# Fitting a helical minibinder to a META domain-containing protein

A tyrosine offers its aromatic ring from a strand of our target, the META domain-containing protein from Paenimyroides. Around it lies a site made of strands, loops and a largely hydrophobic helix near the N-terminus, and facing that site is a minibinder of 68 residues.

The target sequence: MKKILFIAVLLVITTACADKKAEENSENIKLETTEVTSDPKKMLGKEWELKELNGVQVVLDITFTKYPYIKFEDLKTATGNLGCNGFGAKVEFTGSNSIKLSEITSTEMACGNLETETQFNKALQSTTNYVVSENTLYLNNSENITVATLEVTVNP

The starting binder: SEEMKRRMKRILLPMYPALQKEYHKLKRQYKAAKRAGDHERARELKREMKAIQAILQIIMDLFAILDQ

Predicted structure:
Amino acid sequence: MKKILFIAVLLVITTACADKKAEENSENIKLETTEVTSDPKKMLGKEWELKELNGVQVVLDITFTKYPYIKFEDLKTATGNLGCNGFGAKVEFTGSNSIKLSEITSTEMACGNLETETQFNKALQSTTNYVVSENTLYLNNSENITVATLEVTVNP
Amino acid sequence: SEEMKRRMKRILLPMYPALQKEYHKLKRQYKAAKRAGDHERARELKREMKAIQAILQIIMDLFAILDQ
Repeated sequence: MKKILFIAVLLVITTACADKKAEENSENIKLETTEVTSDPKKMLGKEWELKELNGVQVVLDITFTKYPYIKFEDLKTATGNLGCNGFGAKVEFTGSNSIKLSEITSTEMACGNLETETQFNKALQSTTNYVVSENTLYLNNSENITVATLEVTVNP
Repeated sequence: SEEMKRRMKRILLPMYPALQKEYHKLKRQYKAAKRAGDHERARELKREMKAIQAILQIIMDLFAILDQ
């Protein structure tokens, strides 16, 4: 039923190997190409707004006093908001794409959307690795399944 | 070459979110099949989810290699 995925992966790899000779005009225009990278410095200083939790879109309604987000202040410290409670955490980058968030502490205000706050906190606690592009951050668990998808916010 | 690495990452990038989206879709169907007691459907969906996880692991390994 879904065996086409194996074929699709193989075709992508083959195409990548076969296409390098077709790039006679590619060397000059690369400035706007988005790349996946493991460089943690690409994450710093940006507010990463939560868009999805475990594949379910986060819809902001009147129960949110702030959009949920995380900001990496430096390579050791993150801050953010869960939806109405602010939080802080320690960050460790321990490999090429490995990340650990620990000592996650938040305020404890009553919040109309506690389920979203709880699930975001759990996603942060379960995160072991990431994929980051210019505008999108994927936080993944130890099975490489994305538990949180975040995007750079334009209106902090 | 560095150009080849950048090109390969660019080709692989669209697959990553597409596979994550498919995994989460299958997981929702899996939970629904379990709630309905449709154990044959649930087993089929679980096998497909494991196949996607294996492909995601391969893609993550390729990203790590290409990022060197």

Every structure and binding outcome here is computed rather than measured.

That tyrosine is the target's Tyr138. The binder's first helix runs past it, and both binder helices reach the target loop from Glu143 to Thr146. Each variant is made from the running best and compared with it.

## The target's helix and strands

Would P14V/I55E strengthen the binder's grip on the target? Yes, predicted binding is stronger, and both substitutions carry forward. Binder Ile55, in the second helix, rests against target Leu5, whereas Glu55 only grazes Leu5 and Lys2. Binder position 14 has no stable contact before or after, but the pose shifts and binder Lys9 meets target Val36. Proline lacks the backbone hydrogen that helices use for bonding, so valine may steady the first helix, though this variant cannot separate the two substitutions.

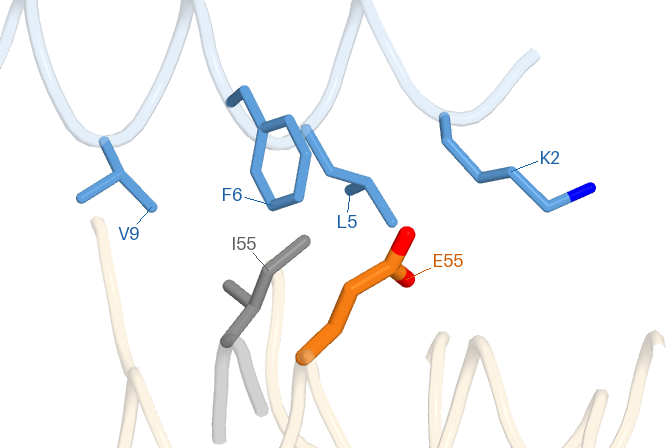
I55E near target Lys2, Leu5, Phe6 and Val9, with the old side chain gray, the new one orange and target residues blue. Dashes in these pictures mark polar contacts in a single prediction; only those that persist from model to model count as bonds in the text.

Is binding diminished in the P17I variant? No, it is predicted to be enhanced, and this becomes the running best. Isoleucine lies against target Tyr138 as proline does, while binder Gln53 gains packing with target Glu143. A branched hydrocarbon plausibly covers the aromatic ring better, and removing proline may also relieve strain in the helix.

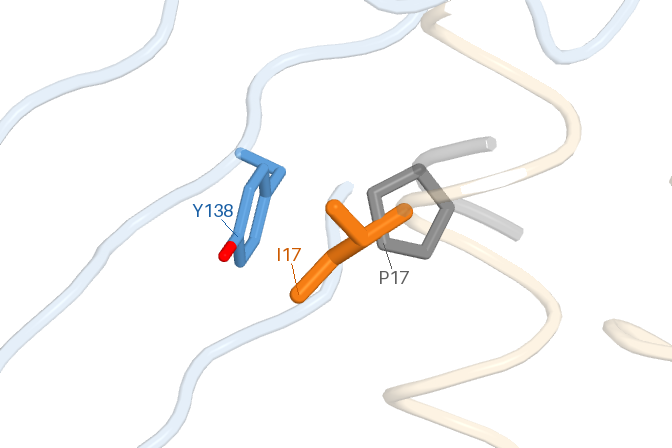
P17I beside target Tyr138.

## The strand surface and its adjoining loop

Does Y23L/Q57L improve complementarity at the interface? No, modelled binding worsens, and the pair is dropped. Binder Leu23 keeps the tyrosine's contact with target Ile145, but Leu57 cannot make the glutamine's hydrogen bond to target Asn144. As the binder moves, its Gln53 leaves target Ile145 and bonds to the backbone of Glu143 instead of the side chain. The lost amide could explain the decline, but either substitution may contribute.

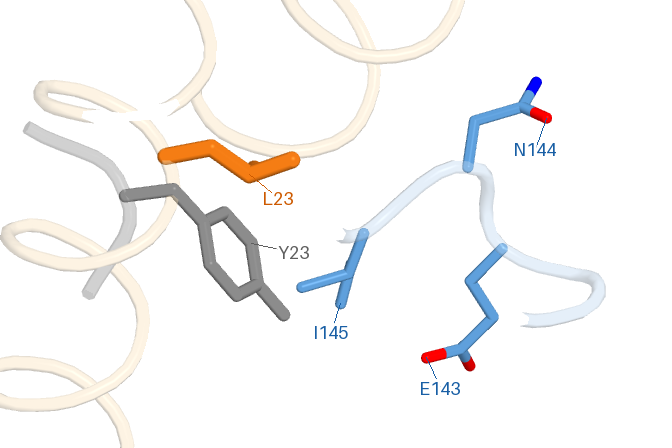
Y23L beside target Glu143, Asn144 and Ile145.

What would you estimate for Y16F: does it improve, impair or maintain binding? The prediction is an improvement, and Phe16 joins the running best. Binder Tyr16 sits against target Val131 and Tyr138 and hydrogen-bonds to Asn140 and Thr146. Phenylalanine gives up those bonds, keeps the packing and extends it to Asn140. Binder Met8 and Met15 also reach target Thr15 and Leu5, respectively. Burying a hydroxyl means stripping away its water, and perhaps the bonds here do not repay that cost.

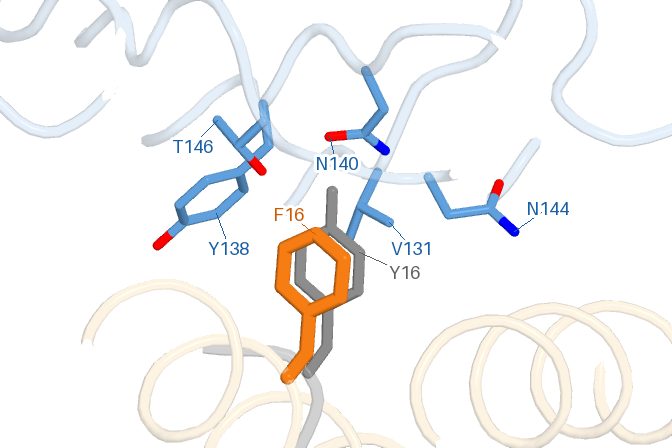
Y16F among target Val131, Tyr138, Asn140, Asn144 and Thr146.

Does R7K/F16M damage binding? It does: predicted binding suffers greatly, and neither substitution is kept. Binder Arg7 has no stable partner in the running best, and Lys7 only brushes target Asp19. Binder Met16 merely skims target Asn129, Val131 and Asn140, and the pose changes. Trading a broad, rigid ring for a flexible chain seems the likelier cause, although it is not tested alone.

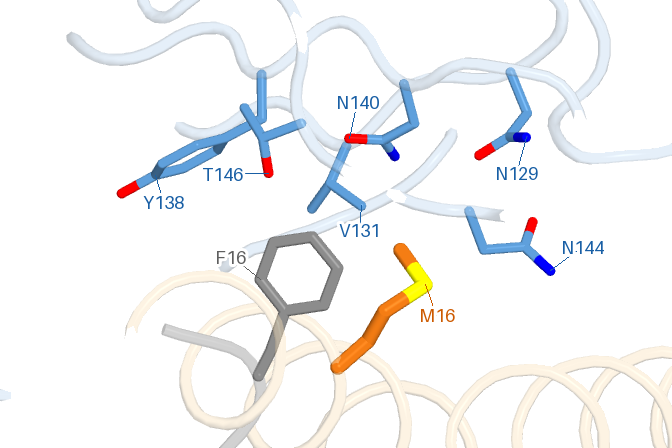
F16M with target Asn129, Val131, Tyr138 and Asn140 among its neighbors.

Would Q20Y tighten the grip? No, the computed grip is far weaker, so glutamine stays. Binder Gln20 hydrogen-bonds to the target backbone at Asn144 and Thr146 and to the Thr146 side chain, while nestling against Ile145 and Thr146. Tyrosine instead bonds to target Glu52 and Thr149 and leans on Tyr138 and Thr146, with the binder displaced. An amide can both donate and accept hydrogen bonds along an exposed backbone, and the new contacts apparently cannot replace that fit.

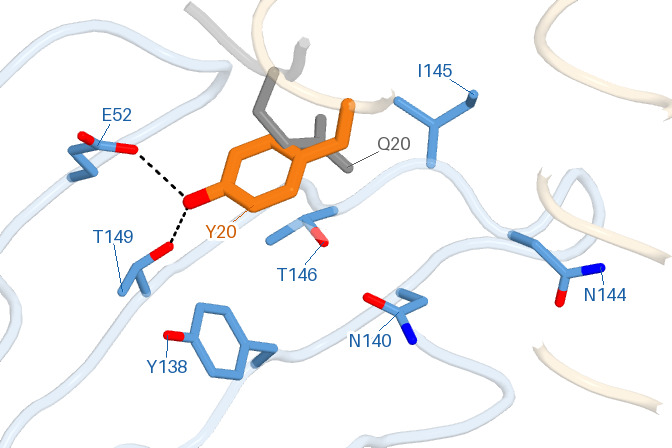
Q20Y with target Glu52, Tyr138, Asn144, Thr146 and Thr149.

## Along the target's N-terminal stretch

Is binding diminished by L62Q? No, it is predicted to be essentially undiminished, but with no gain the running best stands. Binder Leu62, in the second helix, touches target Val9 and Ile13, while glutamine finds no lasting partner. Leucine suits that greasy patch chemically, yet the contact appears dispensable.

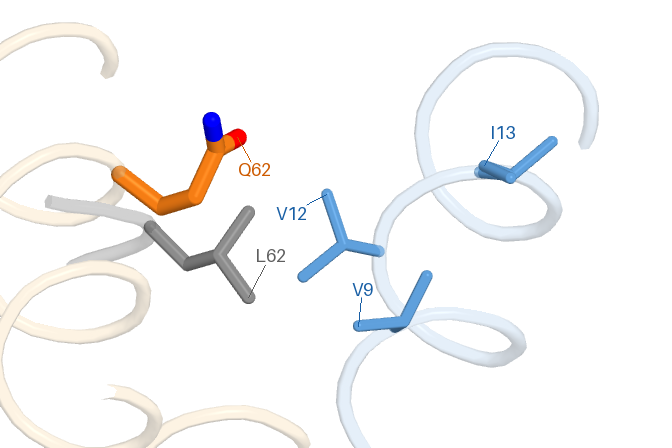
L62Q opposite target Val9, Val12 and Ile13.

Does R6N improve complementarity? No, computed binding is about unchanged, and Arg6 stays. Neither side chain, early in the binder's first helix, holds on to the target, which may be why losing the charge matters little.

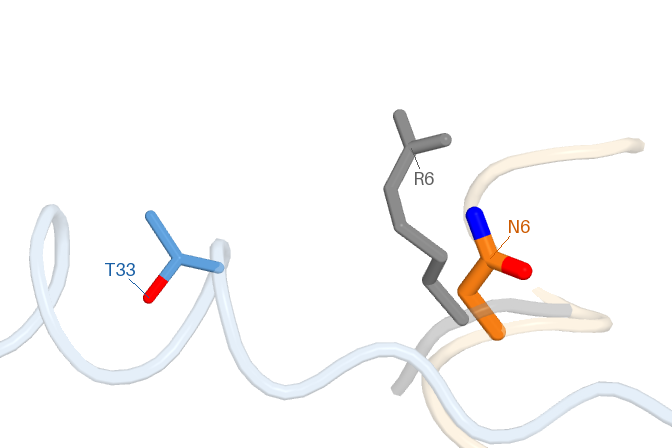
R6N near target Thr33.

Would you expect the reversal E55I to improve, impair or maintain binding? It is predicted to maintain it, and Glu55 is retained. The binder's glutamate only brushes target Lys2 and Phe6, and isoleucine makes no stable contact in the shifted pose. This hints that P14V supplies the earlier gain of P14V/I55E, although the binder has changed since then.

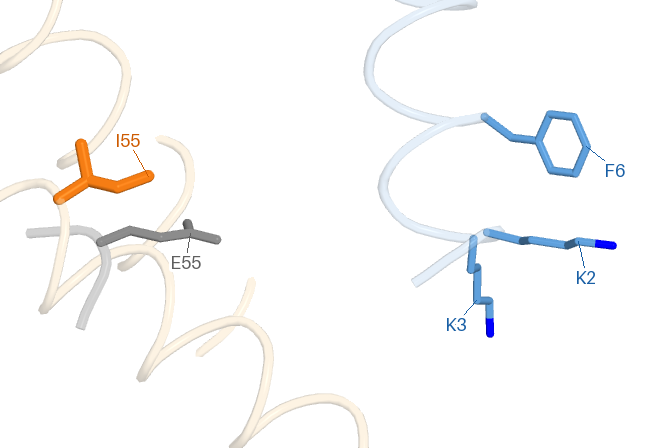
E55I near target Lys2, Lys3 and Phe6.

Does M4I/L13P harm binding? It does: modelled binding suffers, and the pair is set aside. Binder position 4 loses a faint touch on target Asp19, while Pro13 still meets target Val36 as leucine does. The binder shifts, and its Lys9 loses a hydrogen bond to the backbone of that valine. Proline may distort the first helix, though M4I could share the blame.

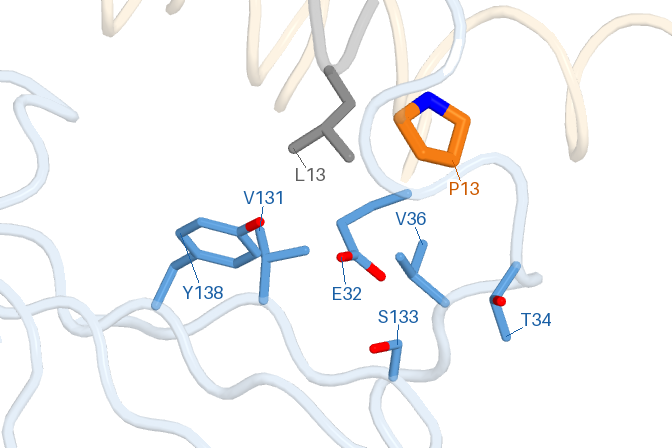
L13P near target Thr34, Val36, Val131 and Tyr138.

## From the strands out to the rim

Would I17W/H24I strengthen the binder's hold? No, the predicted hold is far weaker, and both are discarded. In the running best, binder Ile17 covers target Tyr138, while binder His24 lies against target Asn54 and Gly55 and bonds to the Thr146 backbone. The variant cannot be placed reliably, so its contacts are unknown. Tryptophan may be too bulky, isoleucine cannot supply the histidine's hydrogen bond, and either could matter.

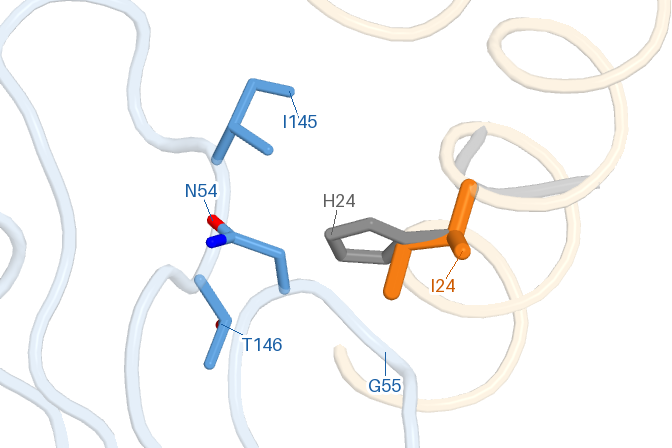
H24I, with the variant laid onto the earlier design's pose, near target Asn54, Gly55, Ile145 and Thr146.

Is binding diminished in the E3R variant? No, it is computed to be about the same, and the running best remains. Binder Glu3 has no regular partner, while arginine reaches target Ser26. This peripheral contact seems to add little.

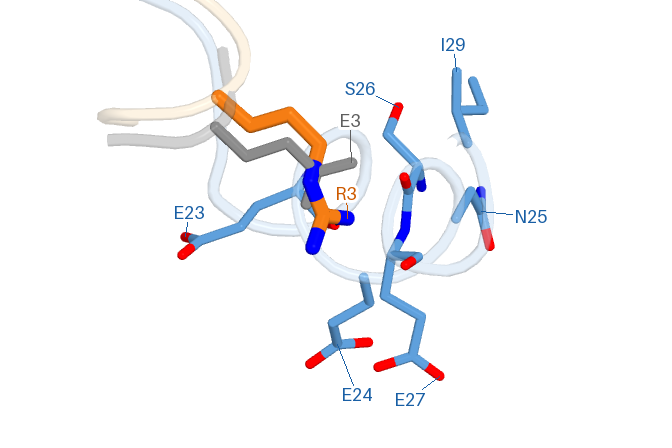
E3R near target Glu23 through Glu27 and Ile29.

Does E55F make the surfaces more complementary? Not in a way that changes predicted binding, so it is not adopted. Binder Phe55 settles on target Leu5, replacing the glutamate's glancing contacts, but binder Met8 and Met15 lose packing against the same target helix. Gains and losses may cancel, or this region may simply count for little.

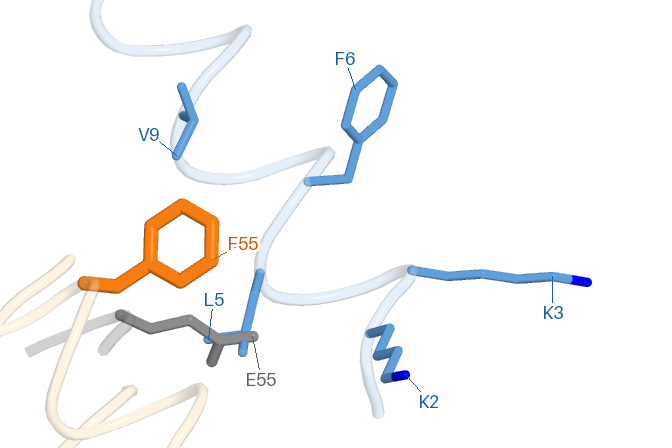
E55F beside target Lys2, Lys3, Leu5, Phe6 and Val9.

Is I52E likely to improve, impair or maintain binding? Modelled binding is maintained, and Ile52 stays. Neither residue at this second-helix position engages the target consistently. The binder does move, exchanging contacts along the target helix: its Leu19, for example, meets target Phe6 as its Met8 leaves Val12 and Thr15. That helix appears to accept several arrangements.

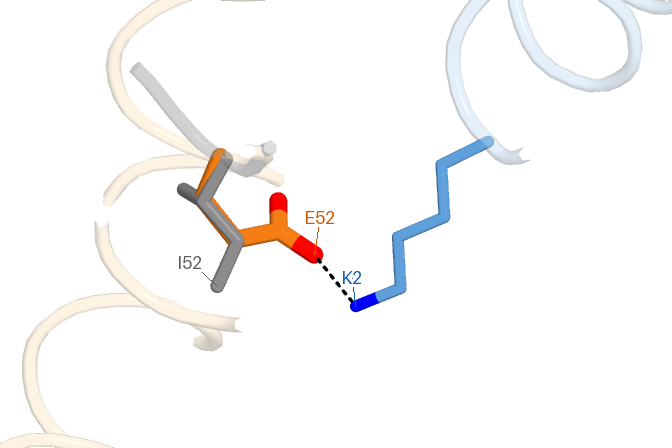
I52E near target Lys2.

Does A64T damage binding? It doesn't: predicted binding is stable, and the running best is unchanged. Alanine and threonine, late in the binder's second helix, both just graze target Ser96, and the added hydroxyl finds no hydrogen bond with the target.

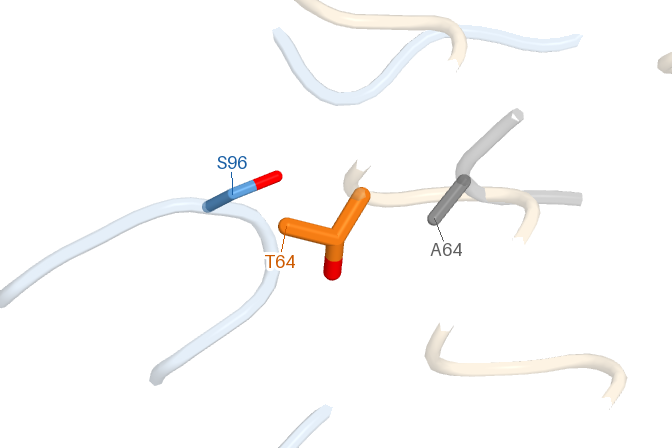
A64T beside target Ser96.

## Around the middle of the binder's first helix

Would E22Q strengthen the grip? No, computed binding stays roughly where it is, and Glu22 remains. The pose moves, but neither side chain keeps contact with the target, so the charge probably has little to act on across the interface.

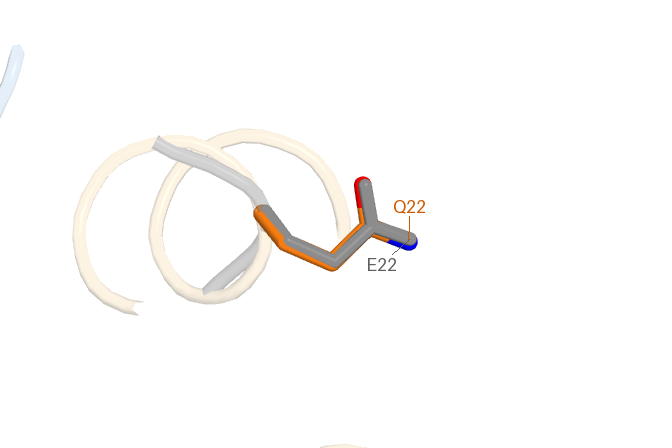
E22Q, with the old binder laid onto the new pose and no target residue close enough to draw.

Is binding diminished by Q20L? Yes, it is predicted to be greatly diminished, and binder Gln20 is kept. Leucine is similar in size to glutamine, but its side chain cannot hydrogen-bond to target Asn144 or Thr146. No dependable pose emerges to show what it does instead. Taken with Q20Y, this suggests that the loop needs polar groups in the geometry that glutamine provides.

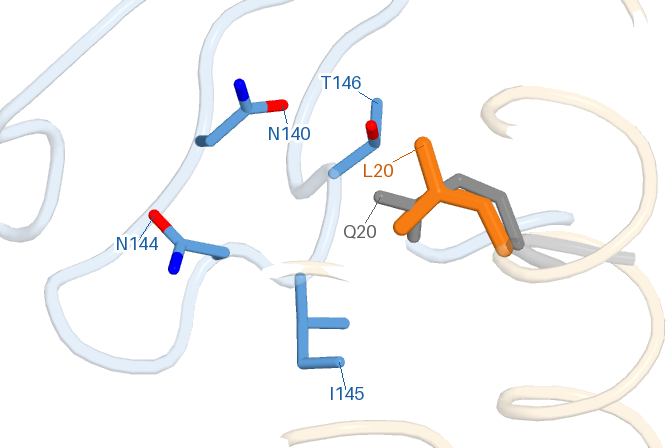
Q20L, with the variant laid onto the earlier design's pose, near target Asn140, Asn144, Ile145 and Thr146.

## The whole interface

The overall best design carries P14V/Y16F/P17I/I55E. It is predicted to bind far better than the start, and its interface is modelled with confidence.

Its sequence: SEEMKRRMKRILLVMFIALQKEYHKLKRQYKAAKRAGDHERARELKREMKAIQAELQIIMDLFAILDQ

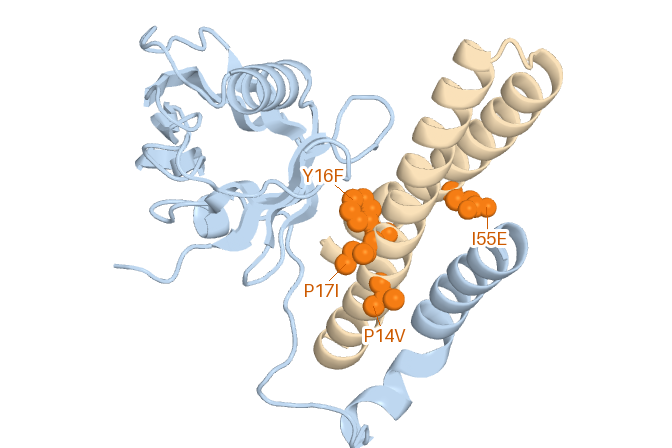
The final complex, with the target pale blue, the binder pale orange and the side chains that differ from the start as orange spheres.

So what does this target want? The predictions favor hydrophobic packing on its strands, with binder Phe16 against target Val131, Tyr138 and Asn140, and binder Ile17 on Tyr138. Beside that patch they favor precise hydrogen bonding, above all from binder Gln20 to target Asn144 and Thr146. The binder's polar His24 and Gln57 and aromatic Tyr23 also look worth keeping, though the evidence comes from paired substitutions. Binder positions 3, 6, 22, 52, 55, 62 and 64 tolerate the changes tried.

The predictions argue most clearly against tyrosine or leucine at binder position 20. With less certainty, they discourage losing the ring at 16, adding great bulk at 17, and placing proline in the middle of the first helix.